Engineer: The design is a 63-residue minibinder for YhcJ, an uncharacterized lipoprotein from Bacillus subtilis.

Target: CSPSAEHESIKIGIAESDGAIWNYIAQKAEEAGLDIQLIPFSDYAESDIALANKEIDANAFQTISYFQSFTEKYKLNLAPLGTTYITPMGIYSKRYERIRDISRGAVVSVPDKAFDFGRALTVLQEAGLLTLKNGFNGTGSVDMIKDNPRHLKLKAVRQQDAVSGADVFVMKPSEAKKAGLNPKKHTLKSGGLMSEEEMNLIVVRAEDQDREALQTILELYQADDTAAFIEKEYQGDLVPAFLPLKRLSDWKNEFEH

Starting binder: MLEELRNADSEDALIDAYLELRKRARESGGSFDFSIDDFLFEAEQRGIDNDDIMEKLIERAQQ

This is the structural model for those sequences.
């Protein structure tokens, strides 16, 4: 029998889409004497405010780029605990063989769900197809497009409508596969693991970086069995991506704007 | 609950009211029935720049 008085309570802010991962982690954490309470958020600024205001102990915040943008702008005393995953999203077409071949006025389908839409805008910018306004942090609407030199017509659609009405499709790998796309023939830009600033983070208050309970939670998250769980549960739509914090610090020097 | 935001008579009072509402929600263990958008709306009605008030909100929260 574990003494009940020794369980430490940890509140973690999450996105609802991450619930399966965090339920898995919470079960493992209980064996380590930690009682994880999951607090869902639909607005990442509110999650960072909650963390700063000591309402929660950590959040599984969006990307490194969002964290950098938000903390620099508002002088937040928050720190990364460790990386978690990326959300690959590729650019596909049955009409074009290369990005540079995409015609002016081409119809580009993008996901209609808010976080997937923002991710798709990032992917289109990385491909050189458009530019985004200063202050874009992975969230927003078409209002965040600065330049669209090819006059692409973005259509926010459900995944089942992505291919039939468009020339170019920005999709998660599993959705592209379900749509019958052949990755060898139809991929214009892979959604690969290469951009470190696209990785998601667990974020804590700076004063808590060395807090043993939080370090234990990070270790549970980054364990091989957790990586296997994510790969099975999400089928490539989330891919584990664990980098040392030292490399995380170095990214600021490479991506200054 | 939103009435406390609407009745705030200064920028500092608005920030204090919002942080107090969040504290009460946290202590009750429930989800919020108000949002950062409600706070920013009240700031906008008073002609306060959203970035300025966000910076001050965050400074206050970190104290």
């Amino acid at each position: 029998c574990s003494p009940s008085a020794e369980h430490e309570s940890i509140k973690i802010g999450i996105a609802e889409s991450d619930g399966a991962i965090w339920n898995y982690i919470a079960q493992k954490a209980e064996e380590a004497g930690l009682d994880i309470q999951l607090i869902p958020f639909s607005d990442y600024a509110e999650s960072d405010i909650a963390l700063a205001n000591k309402e929660i102990d950590a959040n599984a915040f969006q990307t490194i780029s969002y964290f950098q943008s938000f903390t620099e702008k508002y002088k937040l005393n928050l720190a990364p605990l460790g990386t978690t995953y990326i959300t690959p999203m590729g650019i596909y077409s049955k009409r074009y063989e290369r990005i540079r071949d995409i015609s002016r006025g081409a119809v580009v389908s993008v996901p209609d769900k808010a976080f997937d839409f923002g991710r798709a805008l990032t992917v289109l910018q990385e491909a050189g197809l458009l530019t985004l306004k200063n202050g874009f942090n992975g969230t927003g609407s078409v209002d965040m497009i600065k330049d669209n030199p090819r006059h692409l017509k973005l259509k926010a659609v459900r995944q089942q409508d992505a291919v039939s009405g468009a020339d170019v499709f920005v999709m998660k790998p599993s959705e592209a596969k379900k749509a019958g796309l052949n990755p060898k023939k139809h991929t214009l830009k892979s959604g690969g693991l290469m951009s470190e600033e696209e990785m998601n983070l667990i974020v804590v208050r700076a004063e808590d970086q060395d807090r043993e309970a939080l370090q234990t939670i990070l270790e549970l998250y980054q364990a091989d069995d957790t990586a296997a769980f994510i790969e099975k549960e999400y089928q490539g739509d989330l891919v584990p991506a664990f980098l040392p914090l030292k490399r995380l610090s170095d990214w600021k020097n490479e991506f200054e704007h | 609950m939103l009435e406390e935001l609407r009745n705030a008579d200064s920028e500092d009072a608005l920030i204090d009211a919002y942080l107090e509402l969040r504290k009460r929600a946290r202590e009750s263990g429930g989800s919020f029935d108000f949002s950062i958008d409600d706070f920013l709306f009240e700031a906008e009605q008073r002609g306060i720049d959203n970035d300025d008030i966000m910076e001050k909100l965050i400074e206050r929260a970190q104290q």

How does it sit?

Analyst: The structures and binding changes here are all computed, not measured. On the binder's fourth helix, M54 and I58 cover a hydrophobic patch formed by target I49, F70, Y74 and L76, flanked by polar contacts from binder D51 and Q62. I36, on the third helix, rests against target E46 and I49. R22 and R26, on the second, form salt bridges with target E55.

Engineer: Call the best design so far the parent. Is the binder swap E55P an upgrade or a downgrade for binding?

Analyst: A large predicted downgrade. The binder's own E55 only grazes target Y74, yet the mutant has no reliable pose. Proline lacks a backbone amide hydrogen and probably disrupts the fourth helix.

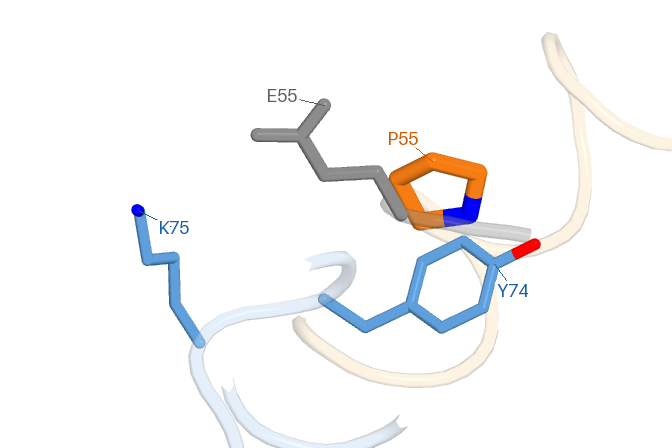
E55P near target Y74 and K75, with the old side chain gray, the new one orange and target residues blue. In every panel, a dashed line is a polar contact in that particular model; the description keeps to bonds found in a majority of the models.

Engineer: Does F32Q retain, exceed or fall short of the parent's binding?

Analyst: It is predicted to exceed it, and becomes the parent. The loop phenylalanine only brushes target E46 and E55, whereas glutamine hydrogen-bonds to that E46. An amide seems to suit this acidic surface better than a nonpolar ring. Binder D51 stops packing against target K73 but keeps their salt bridge.

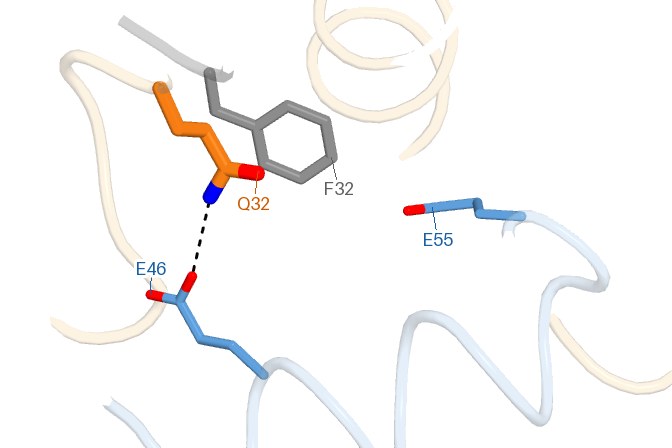
F32Q beside target E46 and E55.

Engineer: Does D51K impair binding?

Analyst: Yes, predicted binding is severely impaired. On the fourth helix, D51 pairs with target K73 and hydrogen-bonds to target Y74. The mutant cannot be placed with confidence, plausibly because lysine sets one positive charge against another.

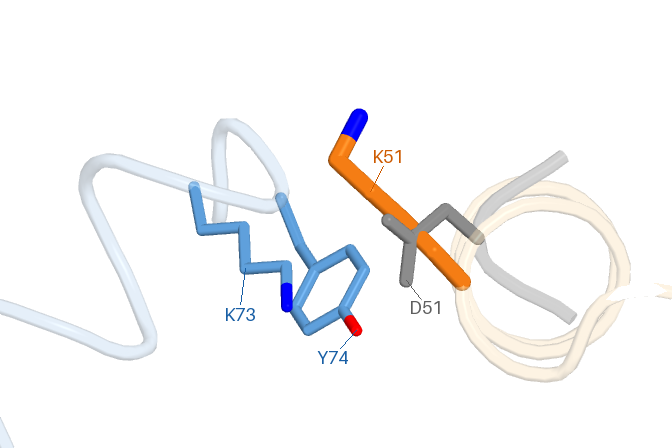
D51K beside target K73 and Y74.

Engineer: Is L19Y/D51S/Q62M an upgrade over the parent?

Analyst: No, it's a large computed downgrade, with no dependable pose. L19, on the second helix, skims target N53, while Q62 lies against target A52 and L76 and hydrogen-bonds to the target backbone at N77. Serine removes the charge facing target K73, methionine removes the amide, and tyrosine adds bulk. Any of these could be responsible.

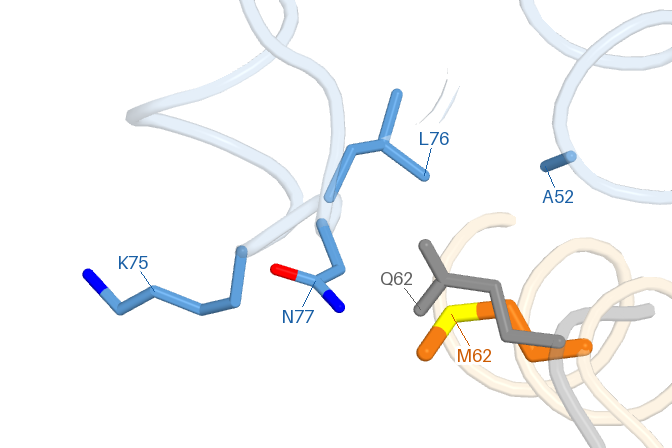
Q62M among target A52, K75, L76 and N77.

Engineer: Is A61S an upgrade or a downgrade?

Analyst: A predicted downgrade. This fourth-helix alanine rests on target N53, and serine hydrogen-bonds to it instead. Binder Y18 gains a bond to target E46, but binder I36 trades its backbone bond to target E46 and its packing against target I49 for contacts with target D43. That rearrangement may cost more than the new bonds return.

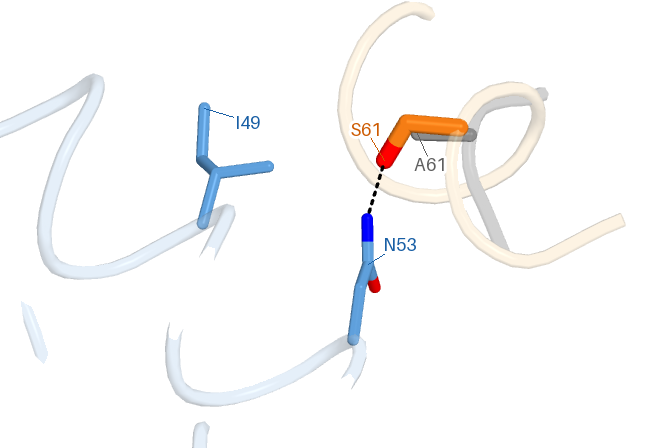
A61S near target I49 and N53, with the old binder laid onto the new pose.

Engineer: Does Q62N match the parent's binding, beat it or fall short?

Analyst: It falls far short in the prediction, leaving no trustworthy pose. Asparagine keeps the amide but is one carbon shorter, so it may fail to reach the target backbone at N77 while also covering target A52 and L76.

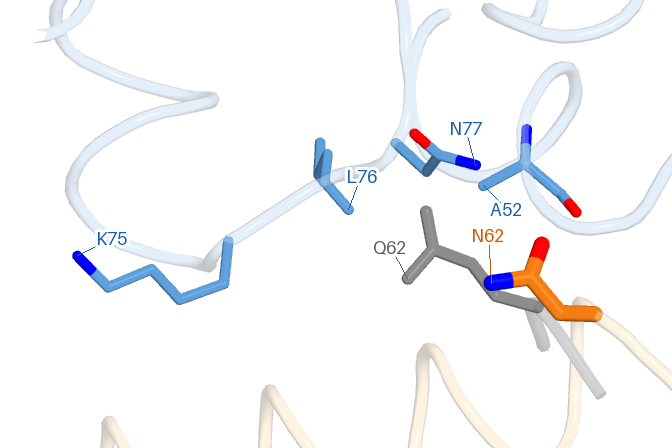
Q62N among target A52, K75, L76 and N77.

Engineer: Does L19V/R22L/A61G impair binding?

Analyst: Yes, modelled binding suffers badly, and the mutant's placement is uncertain. In the parent, R22 forms salt bridges with target E46 and E55, bonds to the former's backbone and touches target I49. Leucine cannot supply those polar contacts, valine shrinks position 19, and glycine may loosen the helix beside target N53. Their effects cannot be separated.

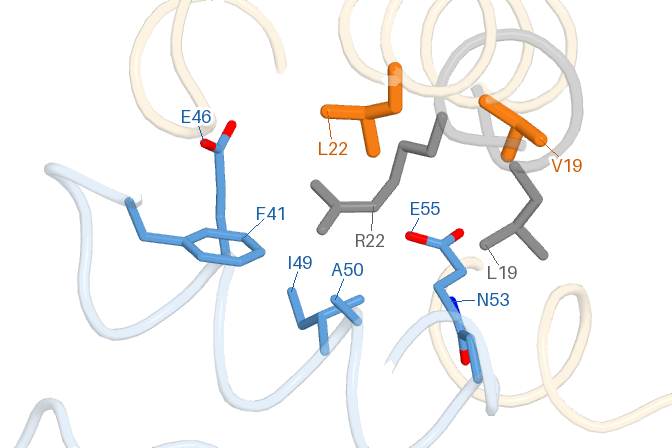
R22L and L19V with target F41, E46, I49, A50, N53 and E55.

Engineer: Is Q62P an upgrade?

Analyst: No, it's a steep predicted downgrade, without a credible pose. Proline cannot donate glutamine's hydrogen bond to the target backbone at N77, and it may also distort the end of the helix.

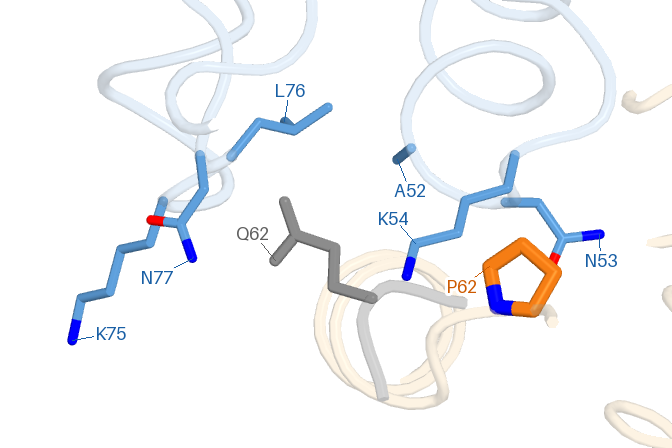
Q62P laid onto the earlier design's pose, near target A52, N53, L76 and N77.

Engineer: For binding, is A61V a step up or down?

Analyst: A predicted step up, so it joins F32Q in the parent. Alanine touches only target N53, while valine also reaches target A52, which binder Q62 gives up. Binder Y18 gains a hydrogen bond to target E46, but that appears with serine too, so the extra nonpolar packing is the likelier explanation.

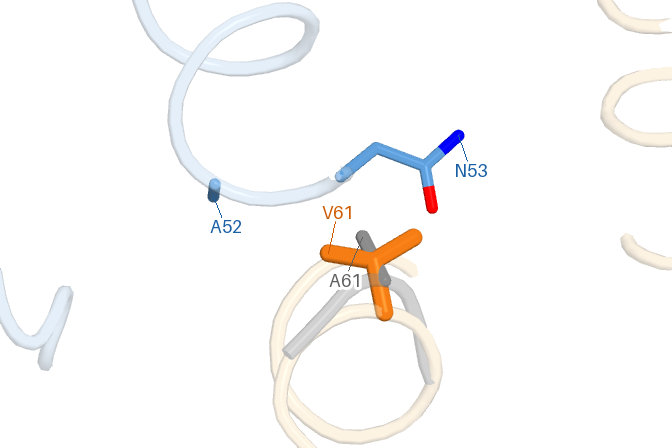
A61V beside target A52 and N53.

Engineer: Does S31Y retain, exceed or fall short of the parent's binding?

Analyst: It retains about the same predicted binding, and the parent stays unchanged. Neither serine nor tyrosine makes a lasting target contact from this loop position.

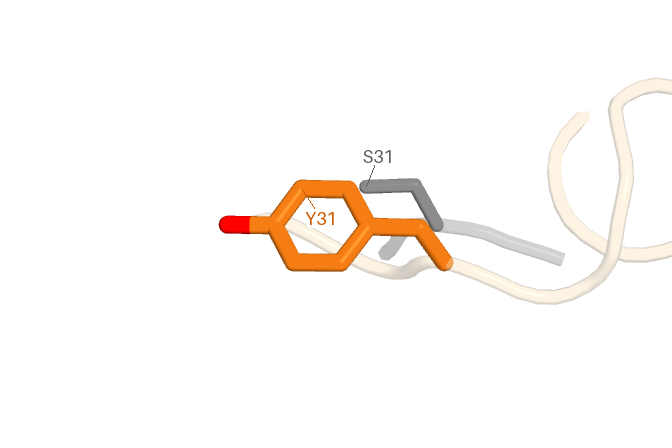
S31Y, with no target residue close enough to be drawn.

Engineer: Does R26Q/S31Y/I36L impair binding?

Analyst: No, it improves predicted binding, and all three swaps enter the parent. Q26 loses arginine's salt bridge but still lies against target E55. Y31 now hydrogen-bonds to that glutamate and packs against it and target I39 and F41. L36 keeps isoleucine's contacts with target E46 and I49 and adds target A45. Binder R22 and M54 gain packing too. Since S31Y alone changes little, the other swaps may help tyrosine settle, but none can take sole credit.

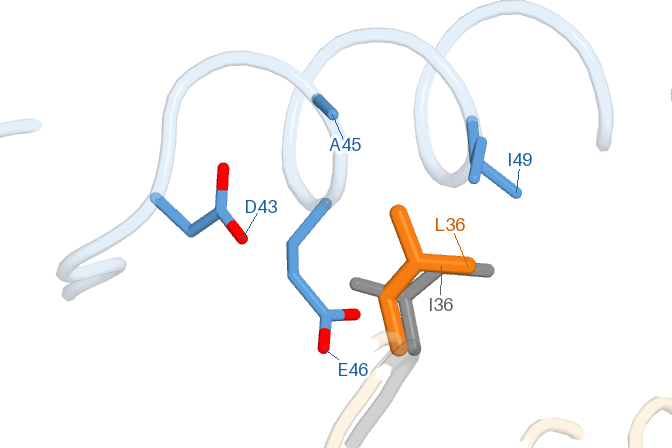
I36L among target D43, A45, E46 and I49.

Engineer: Is L19Q an upgrade over this parent?

Analyst: No, it's a large predicted downgrade. Both residues hardly meet target N53, so the direct contact doesn't explain it. Elsewhere, binder R22 loses its bond to the backbone of target E46, L36 stops packing against that residue, and binder E55 leaves target Y74. Leucine may help hold the binder's helices in position.

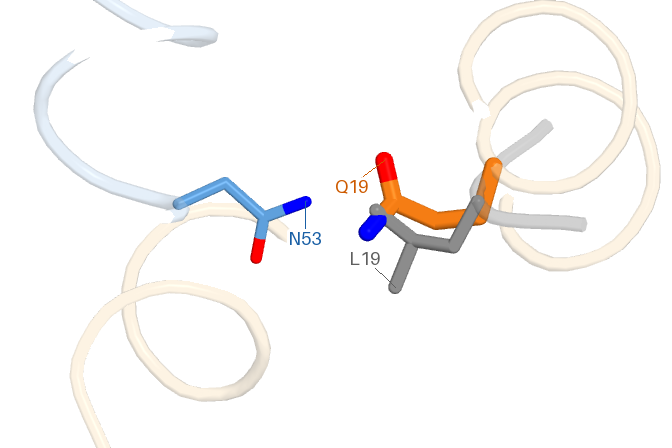
L19Q near target N53.

Engineer: Is R22K an upgrade or a downgrade?

Analyst: Neither; it's predicted to be a sideways move, and the parent keeps arginine. Lysine preserves the salt bridge and packing with target E55 but drops the contacts with target E46 and I49. Binder L57 picks up target I49, while Y31 loses its contact with target I39 and its bond to target E55. A positive charge may be enough here.

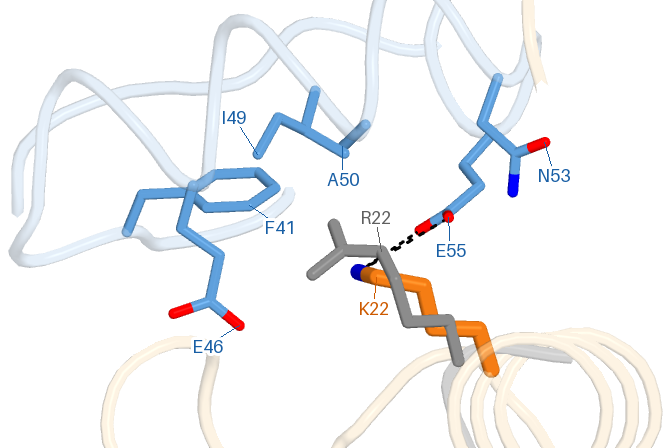
R22K with target F41, E46, I49, A50, N53 and E55.

Engineer: Does Y18L keep the parent's binding, exceed it or fall short?

Analyst: It is expected to fall short. From the second helix, Y18 hydrogen-bonds to target E46, whereas leucine finds no stable contact. The pose shifts: binder R22 loses its backbone bond to target E46 and its packing against target I49 and E55, although both it and Y31 make new contacts. The hydroxyl probably helps set the binder's orientation.

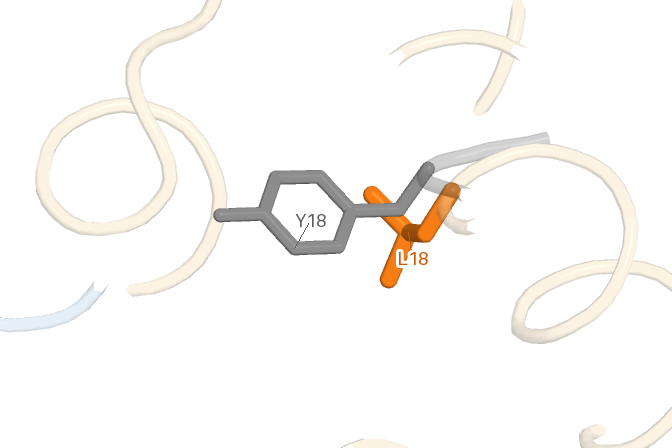
Y18L, with the old binder laid onto the new pose and no target residue close enough to be drawn.

Engineer: Does I15V/Q26F/Y31I impair binding?

Analyst: Yes, computed binding is impaired. Position 15, on the second helix, has no steady target contact either way. F26 keeps touching target E55 and adds target K11, but I31 loses tyrosine's hold on target I39, F41 and E55, and binder R22 sheds contacts. Losing the tyrosine is a plausible cause, though this mutant doesn't isolate it.

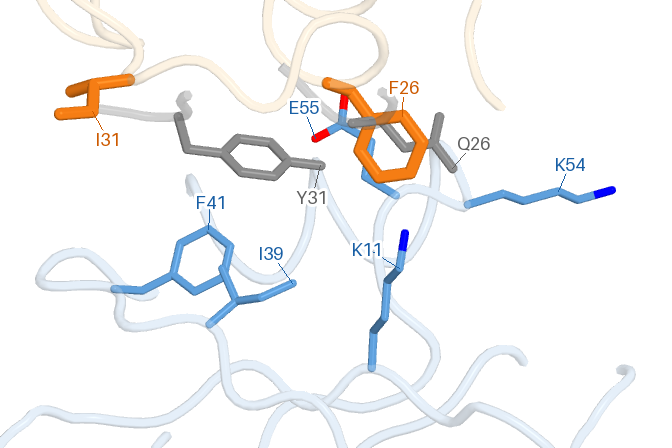
Q26F and Y31I with target K11, I39, F41, K54 and E55.

Engineer: Is Q62S an upgrade?

Analyst: No, it's a predicted downgrade. In this parent, Q62 hydrogen-bonds to the target backbone at K75 and N77 and lies along target L76 and N77. Serine only brushes that leucine. As with asparagine, the side chain seems too short.

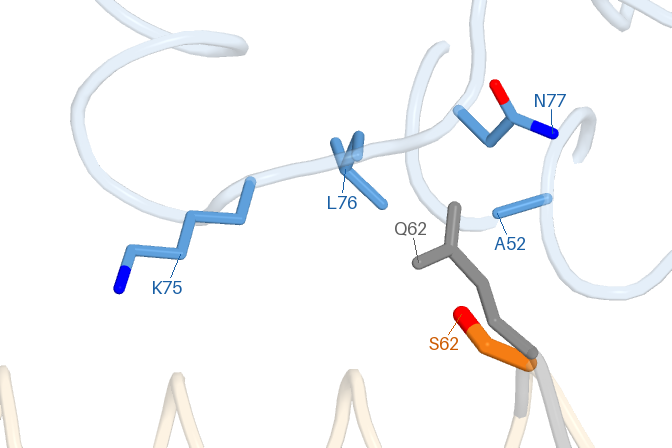
Q62S among target A52, K75, L76 and N77.

Engineer: Which design comes out best overall?

Analyst: The one carrying R26Q/S31Y/F32Q/I36L/A61V. Its predicted binding is far better than the starting design's, and its interface is modelled with confidence.

Final binder: MLEELRNADSEDALIDAYLELRKRAQESGGYQDFSLDDFLFEAEQRGIDNDDIMEKLIERVQQ

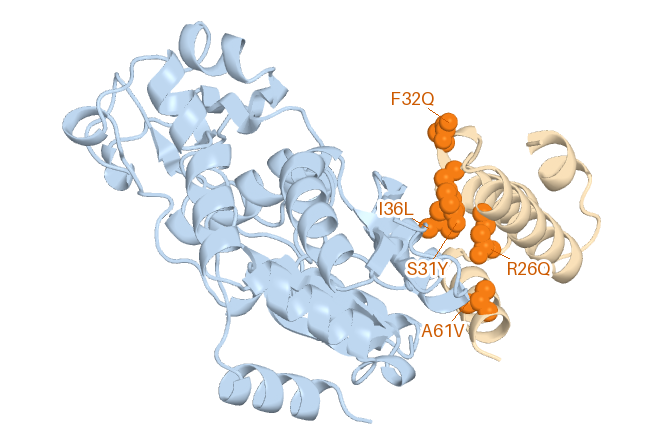
The final complex, with the target pale blue, the binder pale orange and side chains that differ from the start as orange spheres.

Engineer: What does this target want from a binder?

Analyst: The predictions favor a nonpolar center with polar anchors around it. Binder L36, M54 and I58 cover the patch around target I49, F70, Y74 and L76, though the case for M54 and I58 rests on contacts alone. At binder position 61, valine suits target A52 and N53 better than alanine or serine. At either end of that stretch of helix, the predictions favor an acid at 51, facing target K73, and glutamine's long amide at 62, reaching the target's loop backbone.

Toward target E46 and E55, they favor tyrosine at binder position 18 and arginine or lysine at 22. Glutamine does better than phenylalanine at 32, and tyrosine at 31 engages the target when accompanied by Q26 and L36.

They argue against proline in the fourth helix, a positive charge at 51, a shorter side chain at 62, and glutamine in place of L19, which appears to matter despite scarcely meeting the target.